Tuning a nanobody against sedoheptulose 1,7-bisphosphatase

A lone tryptophan stands out among the many acidic side chains on one face of sedoheptulose 1,7-bisphosphatase from leotiomyceta. This patch of helices and loops is our target site, and the binder is a nanobody. Every structure and binding outcome here is a computer prediction rather than a measurement.

Target sequence: MAPRVFIIRHGETEWSLNGRHTGTTDIPLTANGEKRIQATGRALVGRDRLIVPRQLAHIYVSPRKRAQRTFELLNLGLRNPLPWQAHGEPAADGADGDGAGTSRSCDAQVQVTHDIREWDYGDYEGITSPEIRRLRKEQGLSEGWDIWRDGCPGGESPEQVTERLDRLIQDIRDRWQAPVLEKGADAASSTGDVLVVAHGHILRAFALRWAGKALHEGPAFVLEAGGVGTLSYEHQNIDEPAILLGGAFVVDISEKAAVHK

Starting nanobody: EVQLVESGGGLVQPGGSLRLSCAASGFSFSEVVFIGWVRRAPGKGEELVAYFHLIRGRTWYADSVKGRFTISADISKNTAYLQMNSLRVEDTAVYYCARSLPPPSSSDFYDYWGQGTLVTVSS

Folding the sequences together gives this model.
């Protein structure tokens, strides 16, 4: 099996509900957002699930608290200390609270990287798309706003975002996935799976760059709060990056086929 | 009750300077994204002159005033300022303090209050 990259958008925040662009502002998850991420972890994480903690080689998390809290709530059974927690403190809600954690063991290191932080929205931080269009009209600009072409005044351009995402993608491929593809899964200590926990615009941009597309070329991707995407390769080939459309919903037929046949 | 009270207007000769103040009450600058200035010259519509992005600390200026006007905000005093230098006859207008609408907001971006403060630039 080719190594995979799982991309996870942080859970619901008050600003995701009211449509306010949240880049550098450190807004926490809602109570509902936390509950939904816990449910996502129960559904998608486990030795017989989509994200198998033992198969993870590395984990990248955005510096924003909403992404870090999202990672905690997925409950991977992490054995290494979290880089954002004080010395000696365990994850508060990520511990084995539901009994399933006895089957979870994750030896991957967690790395905070600024390369996967949300798009810096600049002057558009904290406002909605209708408010952005009104502001652009007041400033004599085209009312239409296309972040993939226009970027954000006082924030990041598409070129700046492309540069940092390409740096992260290259790091993932060189350090974690090319070695596995060259040596085969049986020779490696892990399958080379990588987890990235971050934000809506940046992860859509990440998927475009993974596939070798300029940000303005499309296609459009939708990644809802708490949503999960899967990236990989065709033909076990590092030069054939791919987006896995159906990989998140794989049923283990050895166990479940006996119930429904 | 939300109030924005503008002050500091007056009569000034071309090339002169004025400093406008906007004192806010009934809300905190921490509750909104922008504070700024809109002007209405006689016979003309509204012109957004400048704003201060309260989250990012960034400023924006209309091209007509860039390099001559400076906006600032003192969050602890809930007050915004517009320093107007090198004033021109065409800067003659009533100046209104404006804020972004707090969440949840409509499609409108900002509102403003009071009667404004008149700036007259003439010889």
């Amino acid at each position: 099996m080719a190594p995979r990259v799982f991309i996870i958008r942080h859970g619901e925040t008050e600003w995701s509900l009211n449509g306010r662009h949240t880049g550098t502002t450190d807004i926490p998850l809602t109570a509902n957002g936390e509950k939904r991420i816990q449910a996502t972890g129960r559904a998608l994480v486990g030795r017989d699930r989509l994200i198998v903690p033992r198969q993870l080689a590395h984990i990248y998390v955005s510096p924003r608290k909403r992404a870090q809290r999202t990672f905690e709530l997925l409950n991977l059974g992490l054995r290494n200390p979290l880089p954002w927690q004080a010395h000696g403190e365990p994850a508060a809600d990520g511990a084995d609270g539901d009994g399933a954690g006895t089957s979870r063991s994750c030896d991957a290191q967690v790395q905070v990287t600024h390369d996967i932080r949300e798009w810096d929205y600049g002057d558009y931080e904290g406002i909605t798309s209708p408010e952005i269009r009104r502001l652009r009209k007041e400033q004599g600009l085209s009312e239409g706003w296309d972040i993939w072409r226009d970027g954000c005044p006082g924030g990041e351009s598409p070129e700046q975002v492309t540069e940092r995402l390409d740096r992260l993608i290259q790091d993932i491929r060189d350090r974690w996935q090319a070695p596995v593809l060259e040596k085969g899964a049986d020779a490696a200590s892990s399958t080379g799976d990588v987890l990235v926990v971050a934000h809506g615009h940046i992860l859509r941009a990440f998927a475009l760059r993974w596939a070798g597309k300029a940000l303005h070329e499309g296609p459009a991707f939708v990644l809802e709060a708490g949503g999960v995407g899967t990236l990989s390769y065709e033909h076990q080939n590092i030069d054939e990056p791919a987006i896995l459309l159906g990989g998140a919903f794989v049923v283990d037929i050895s166990e479940k086929a006996a119930v429904h046949k | 009750e939300v109030q924005l009270v503008e002050s500091g207007g007056g009569l000034v000769q071309p090339g002169g300077s004025l400093r406008l103040s906007c004192a806010a009450s009934g809300f905190s600058f921490s509750e909104v994204v922008f504070i700024g200035w809109v002007r209405r010259a006689p016979g003309k519509g509204e012109e957004l002159v400048a704003y201060f992005h309260l989250i990012r600390g960034r400023t924006w200026y209309a091209d007509s005033v860039k390099g001559r006007f400076t906006i600032s905000a003192d969050i602890s005093k809930n007050t915004a300022y517009l320093q107007m230098n090198s004033l021109r006859v065409e800067d003659t207008a009533v100046y209104y303090c404006a804020r972004s609408l707090p969440p949840p907001s409509s499609s409108d971006f900002y509102d403003y209050w009071g009667q404004g403060t008149l700036v007259t630039v003439s010889s």

Numbering runs sequentially along each chain, not by an antibody scheme. At the start, the binder's CDR1 loop rests on target Gly126 and Ile127, CDR2 meets the acidic loop from Asp120 to Glu125, and CDR3 lies along the helix bearing Glu131, Arg134 and Glu138. Each variant is made from the best design so far, the incumbent, and compared with it.

Pro104→Ser, in CDR3, likely favors complex formation. Neither residue holds a steady contact here, and binder Val33 loses its packing against target Gly126, so the contacts do not explain the gain. Ser104 is carried forward.

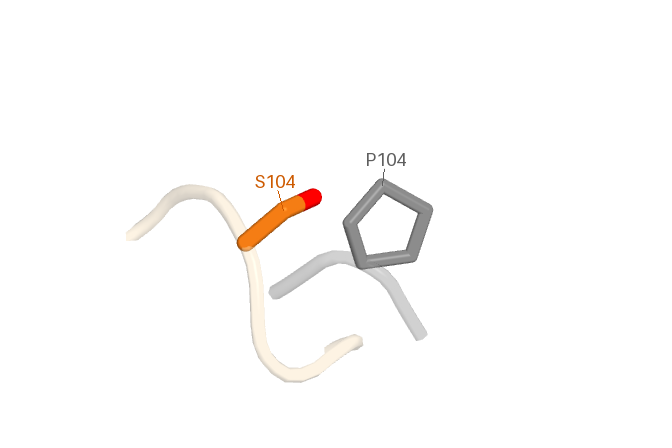
Pro104→Ser, with the old side chain gray and the new one orange; target residues are blue in close-ups, but none is near enough to appear here. These views use one predicted model apiece and draw its polar contacts as dashes; the text goes by what most predictions agree on, which may be fewer bonds.

Arg58→Tyr in CDR2 with Asp108→Ser in CDR3 probably gives a much weaker binder than the incumbent. Arg58 forms a salt bridge with target Asp123 and leans on Gly154, whereas Asp108 only grazes target Arg134. The variant cannot be placed reliably on the target. Losing the charge pair is a plausible cause, though the two mutations are not separated. Both are dropped.

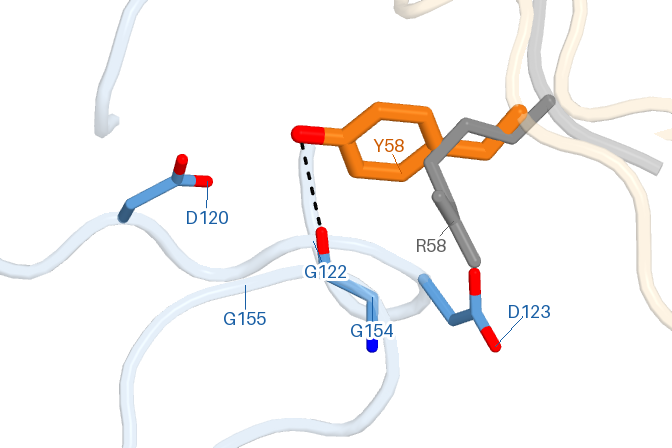
Arg58→Tyr beside target Asp120, Gly122, Asp123 and Gly154.

The Val33→Asn mutant, altered in CDR1, should bind about as well as the incumbent. Valine simply sits against target Ile127. Asparagine keeps that contact and adds hydrogen bonds to target Arg20 and the backbone of Glu125 and Gly126. Binder Pro102 also settles against target Arg20 and Ile127, and the binder's Ser104 backbone bonds to target Glu131. The cost of stripping water from polar groups may offset these additions. Val33 stays.

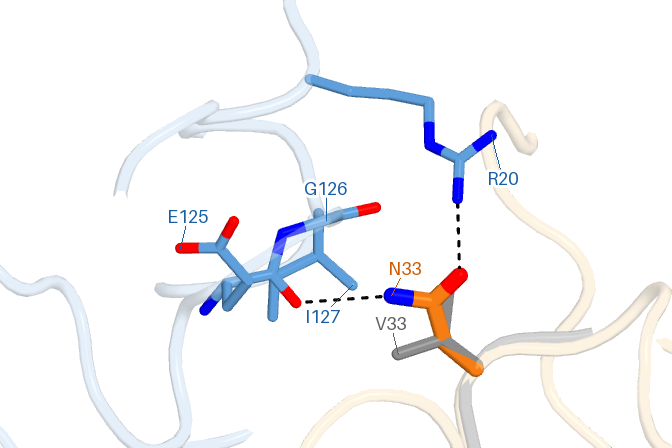
Val33→Asn among target Arg20, Glu125, Gly126 and Ile127.

Tyr110→Lys, in CDR3, is predicted to leave binding essentially unchanged. Tyrosine lies against target Glu138 and hydrogen-bonds to it. Lysine finds no lasting partner despite its complementary charge, and binder Phe109 loses contact with target Leu135. We can infer that the bond to Glu138 is worth little. The incumbent stands.

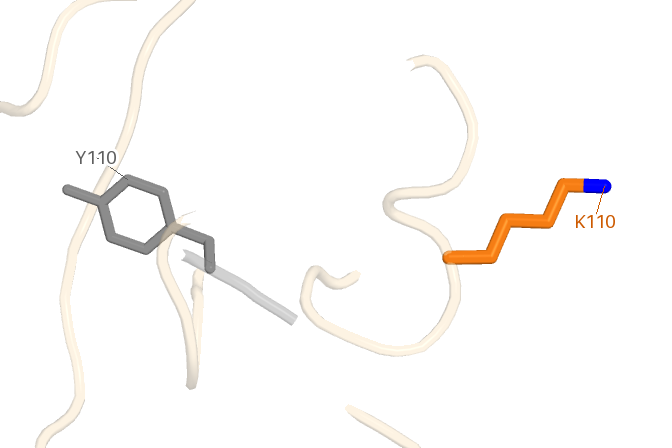
Tyr110→Lys, with the old binder laid onto the new pose and no target residue close enough to draw.

Val33→Pro with Tyr110→Phe is a large predicted gain for binding. Proline rests on target Ile127 as valine does, while phenylalanine gives up the tyrosine's contacts with target Glu138. Elsewhere, binder Pro102 gains packing against target Arg20 and Ile127, and the backbone of binder Ser104 bonds to target Glu131. Those same contacts appear with Asn33 without benefit, so they cannot be the whole explanation. Proline may stiffen CDR1 in a useful shape, but neither mutation can be credited alone. Both enter the incumbent.

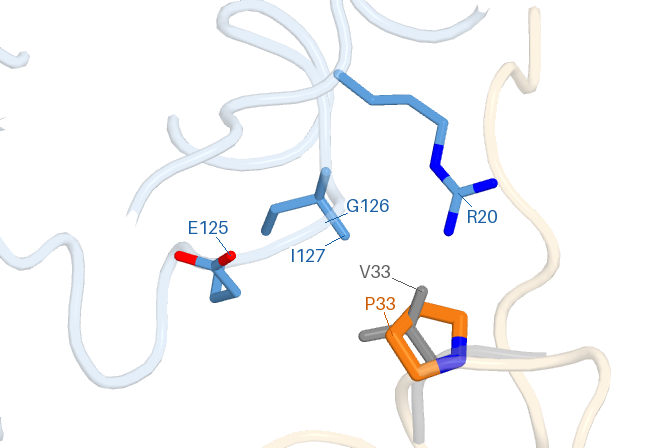
Val33→Pro near target Arg20, Glu125, Gly126 and Ile127.

With Pro102→Ile and Ser105→Val, both in CDR3, modelled recognition of the target is far poorer. Pro102 fits against target Arg20 and Ile127, while Ser105 just brushes target Arg134. No dependable binding geometry emerges for the variant. Two branched side chains may reshape the loop, and neither is kept.

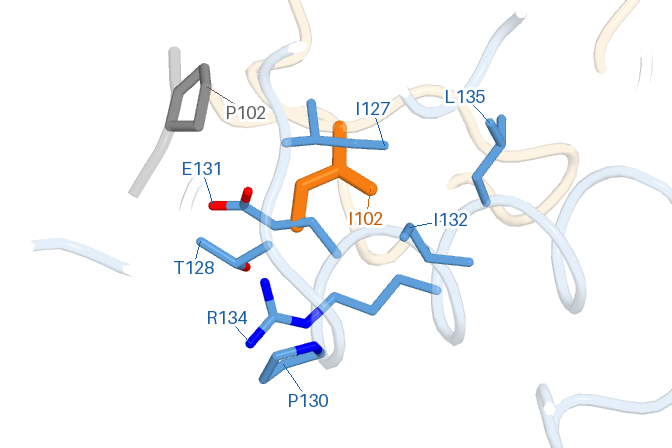
Pro102→Ile, laid onto the earlier design's pose, near target Ile127, Glu131, Arg134 and Leu135.

His53→Arg in CDR2 with Pro102→Leu in CDR3 likely disfavors complex formation strongly. His53 nestles against target Asp123 and Glu125 and hydrogen-bonds to their backbone. The variant's position on the target is uncertain. Arginine suits an acidic loop in charge, but may be too long to reproduce those bonds. The loss of Pro102 could equally be responsible, and both mutations are discarded.

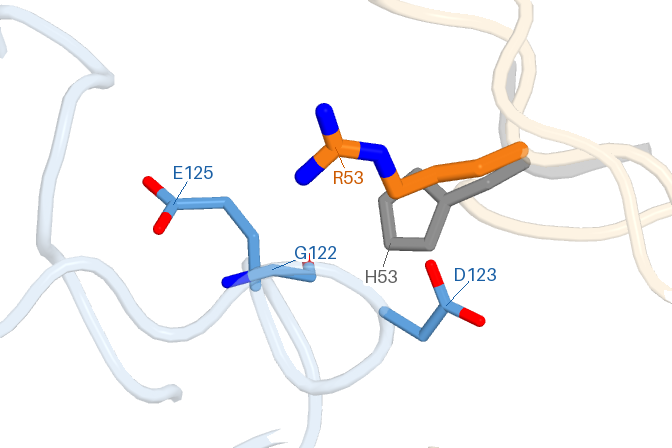
His53→Arg, laid onto the earlier design's pose, beside target Gly122, Asp123 and Glu125.

Versus the incumbent, the Ser104→Pro variant is probably the weaker binder by a wide margin. In the incumbent, the Ser104 backbone hydrogen-bonds to target Glu131 and Arg134, and restoring the original proline leaves no convincing complex. Proline lacks an amide hydrogen and restricts backbone angles, either of which could keep CDR3 from fitting the helix. This agrees with the earlier preference for serine, which remains.

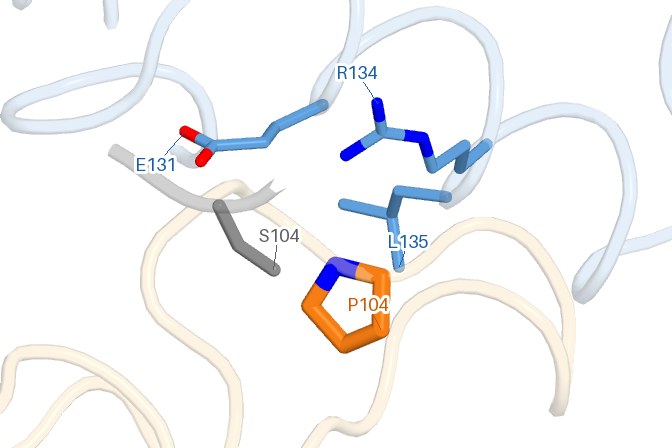
Ser104→Pro, laid onto the earlier design's pose, facing target Glu131, Arg134 and Leu135.

The mutant carrying Arg58→His in CDR2 and Ser107→Asp in CDR3 should bind much as the incumbent does. Histidine replaces the salt bridge to target Asp123 with a hydrogen bond and lies against Gly122 and Gly154, although binder Arg56 loses its bond to the Gly122 backbone. Residue 107 only skims target Arg134 in either form. A well-placed hydrogen bond can apparently stand in for the charge pair, but the incumbent is retained.

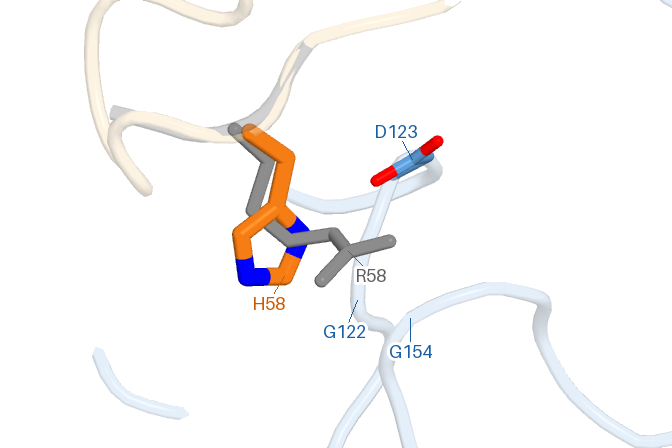
Arg58→His beside target Gly122, Asp123 and Gly154.

Arg56→Lys in CDR2 with Ser100→Gly in CDR3 is predicted to weaken binding sharply. Arg56 forms a salt bridge with target Asp120, bonds to the Gly122 backbone and rests against Glu125, while binder Ser100 has no regular partner. The variant has no trustworthy placement. Lysine keeps the charge but lacks arginine's flat array of hydrogen-bond donors, and glycine may loosen CDR3. Either could matter, and neither is adopted.

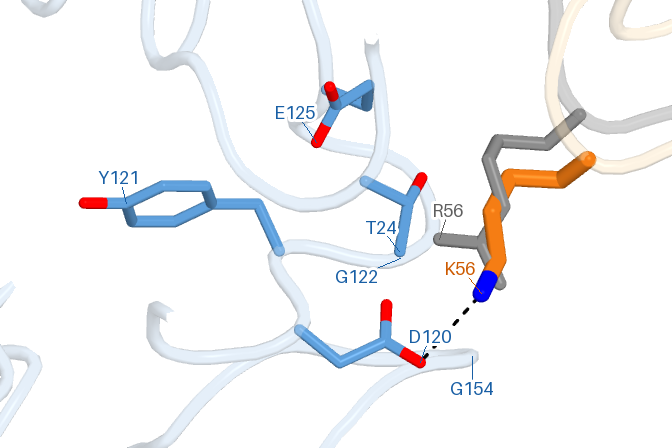
Arg56→Lys among target Asp120, Tyr121, Gly122 and Glu125.

Ile55→Leu with Arg58→Gly, both in CDR2, is a large loss for computed binding. Ile55 lightly touches several target residues, including the tryptophan, Trp15, whereas leucine settles on Glu125. Glycine at 58 gives up the contacts with target Asp123 and Gly154. Binder Arg56 picks up a bond to the Gly154 backbone, and binder Phe34 parts from target Leu135. The missing link to Asp123 seems the likeliest cause, though leucine may contribute. The incumbent is unchanged.

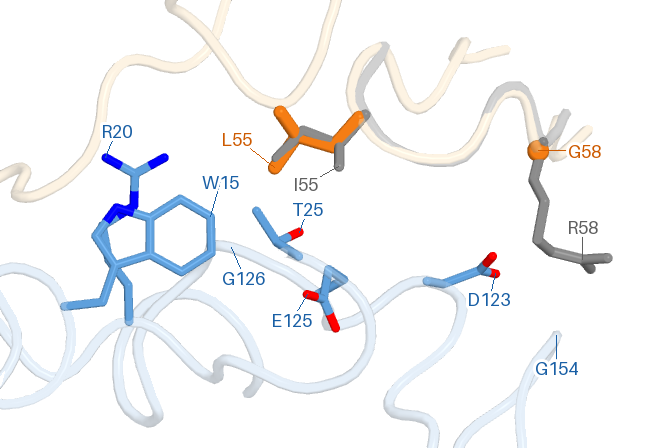
Ile55→Leu and Arg58→Gly with target Trp15, Asp123, Glu125 and Gly154.

In the variant with Tyr51→Asn and His53→Asn, predicted recognition is much poorer. In CDR2, Tyr51 spans the target's loop and helix, hydrogen-bonding to Asp123 and Gln139 and lying against Leu135, while binder His53 holds the loop's backbone. The variant yields no reliable complex. Asparagine can form hydrogen bonds, but presumably lacks the reach and packing surface of these rings. Both rings stay.

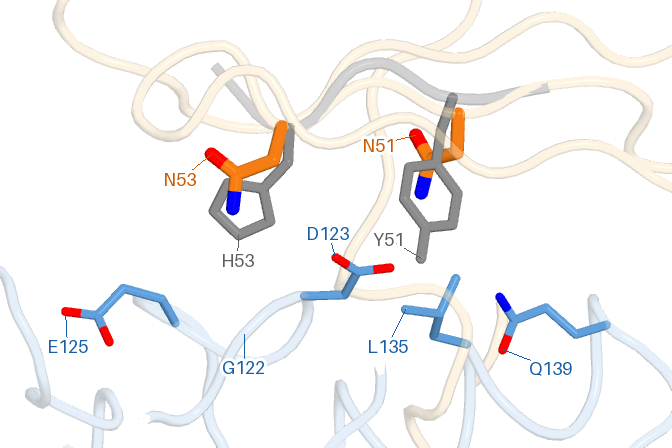
Tyr51→Asn and His53→Asn, laid onto the earlier design's pose, with target Asp123, Glu125, Leu135 and Gln139.

Arg56→Leu likely disfavors complex formation severely. Leucine can supply neither the salt bridge to target Asp120 nor the hydrogen bond to Gly122, and the bound arrangement becomes uncertain. This single mutation isolates position 56 and suggests that hydrophobic bulk cannot replace its polar contacts. Arginine is kept.

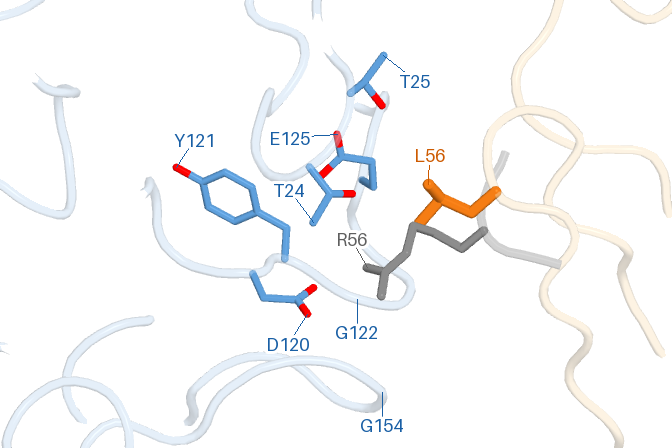
Arg56→Leu among target Asp120, Tyr121, Gly122 and Glu125.

The CDR3 mutant combining Ser104→Pro and Asp108→Gly should bind far less avidly than the incumbent. Glycine removes a negative charge close to target Glu138, which in principle relieves repulsion. However, Pro104 loses the backbone bonds to target Glu131 and Arg134, and binder Pro102 comes away from target Arg20 and Ile127. Any relief appears too small to offset a proline already unfavorable on its own. Neither mutation is kept.

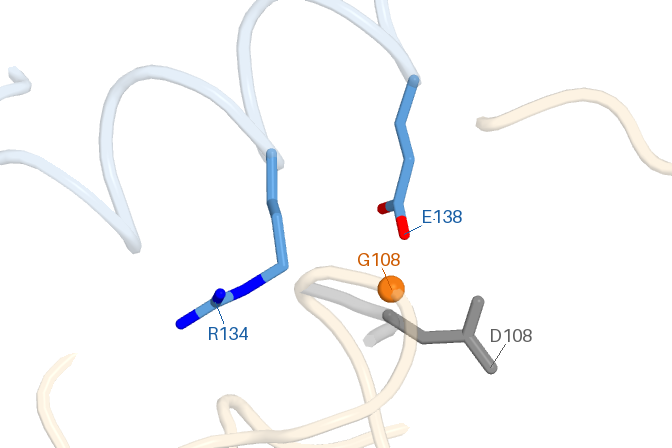
Asp108→Gly near target Arg134 and Glu138.

The best design overall carries Val33→Pro, Pro104→Ser and Tyr110→Phe. Its interface is modelled with confidence, and it is predicted to bind far better than the start.

Final nanobody: EVQLVESGGGLVQPGGSLRLSCAASGFSFSEVPFIGWVRRAPGKGEELVAYFHLIRGRTWYADSVKGRFTISADISKNTAYLQMNSLRVEDTAVYYCARSLPPSSSSDFFDYWGQGTLVTVSS

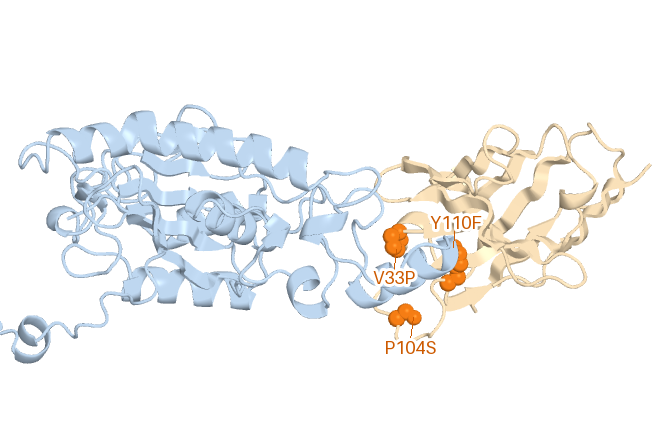
The whole final complex, with the target pale blue, the binder pale orange and the side chains that differ from the start as orange spheres.

The predictions favor a binder whose CDR2 matches the target's acidic loop in both shape and polarity: arginine at 56 for Asp120, the hydrogen-bonding rings of Tyr51 and His53, and a partner for Asp123 at 58, where arginine serves and histidine appears acceptable. They also favor nonpolar packing from binder Pro33, Phe34, Pro102 and Phe109 around target Ile127 and Leu135, with serine at 104 letting the backbone meet the helix. Position 110 needs no hydrogen bond to target Glu138.

The clearest things to avoid are proline at 104 and leucine at 56. Replacing Tyr51, His53 or Pro102, or placing lysine at 56 or tyrosine or glycine at 58, is also disfavored, although that evidence comes only from paired mutations.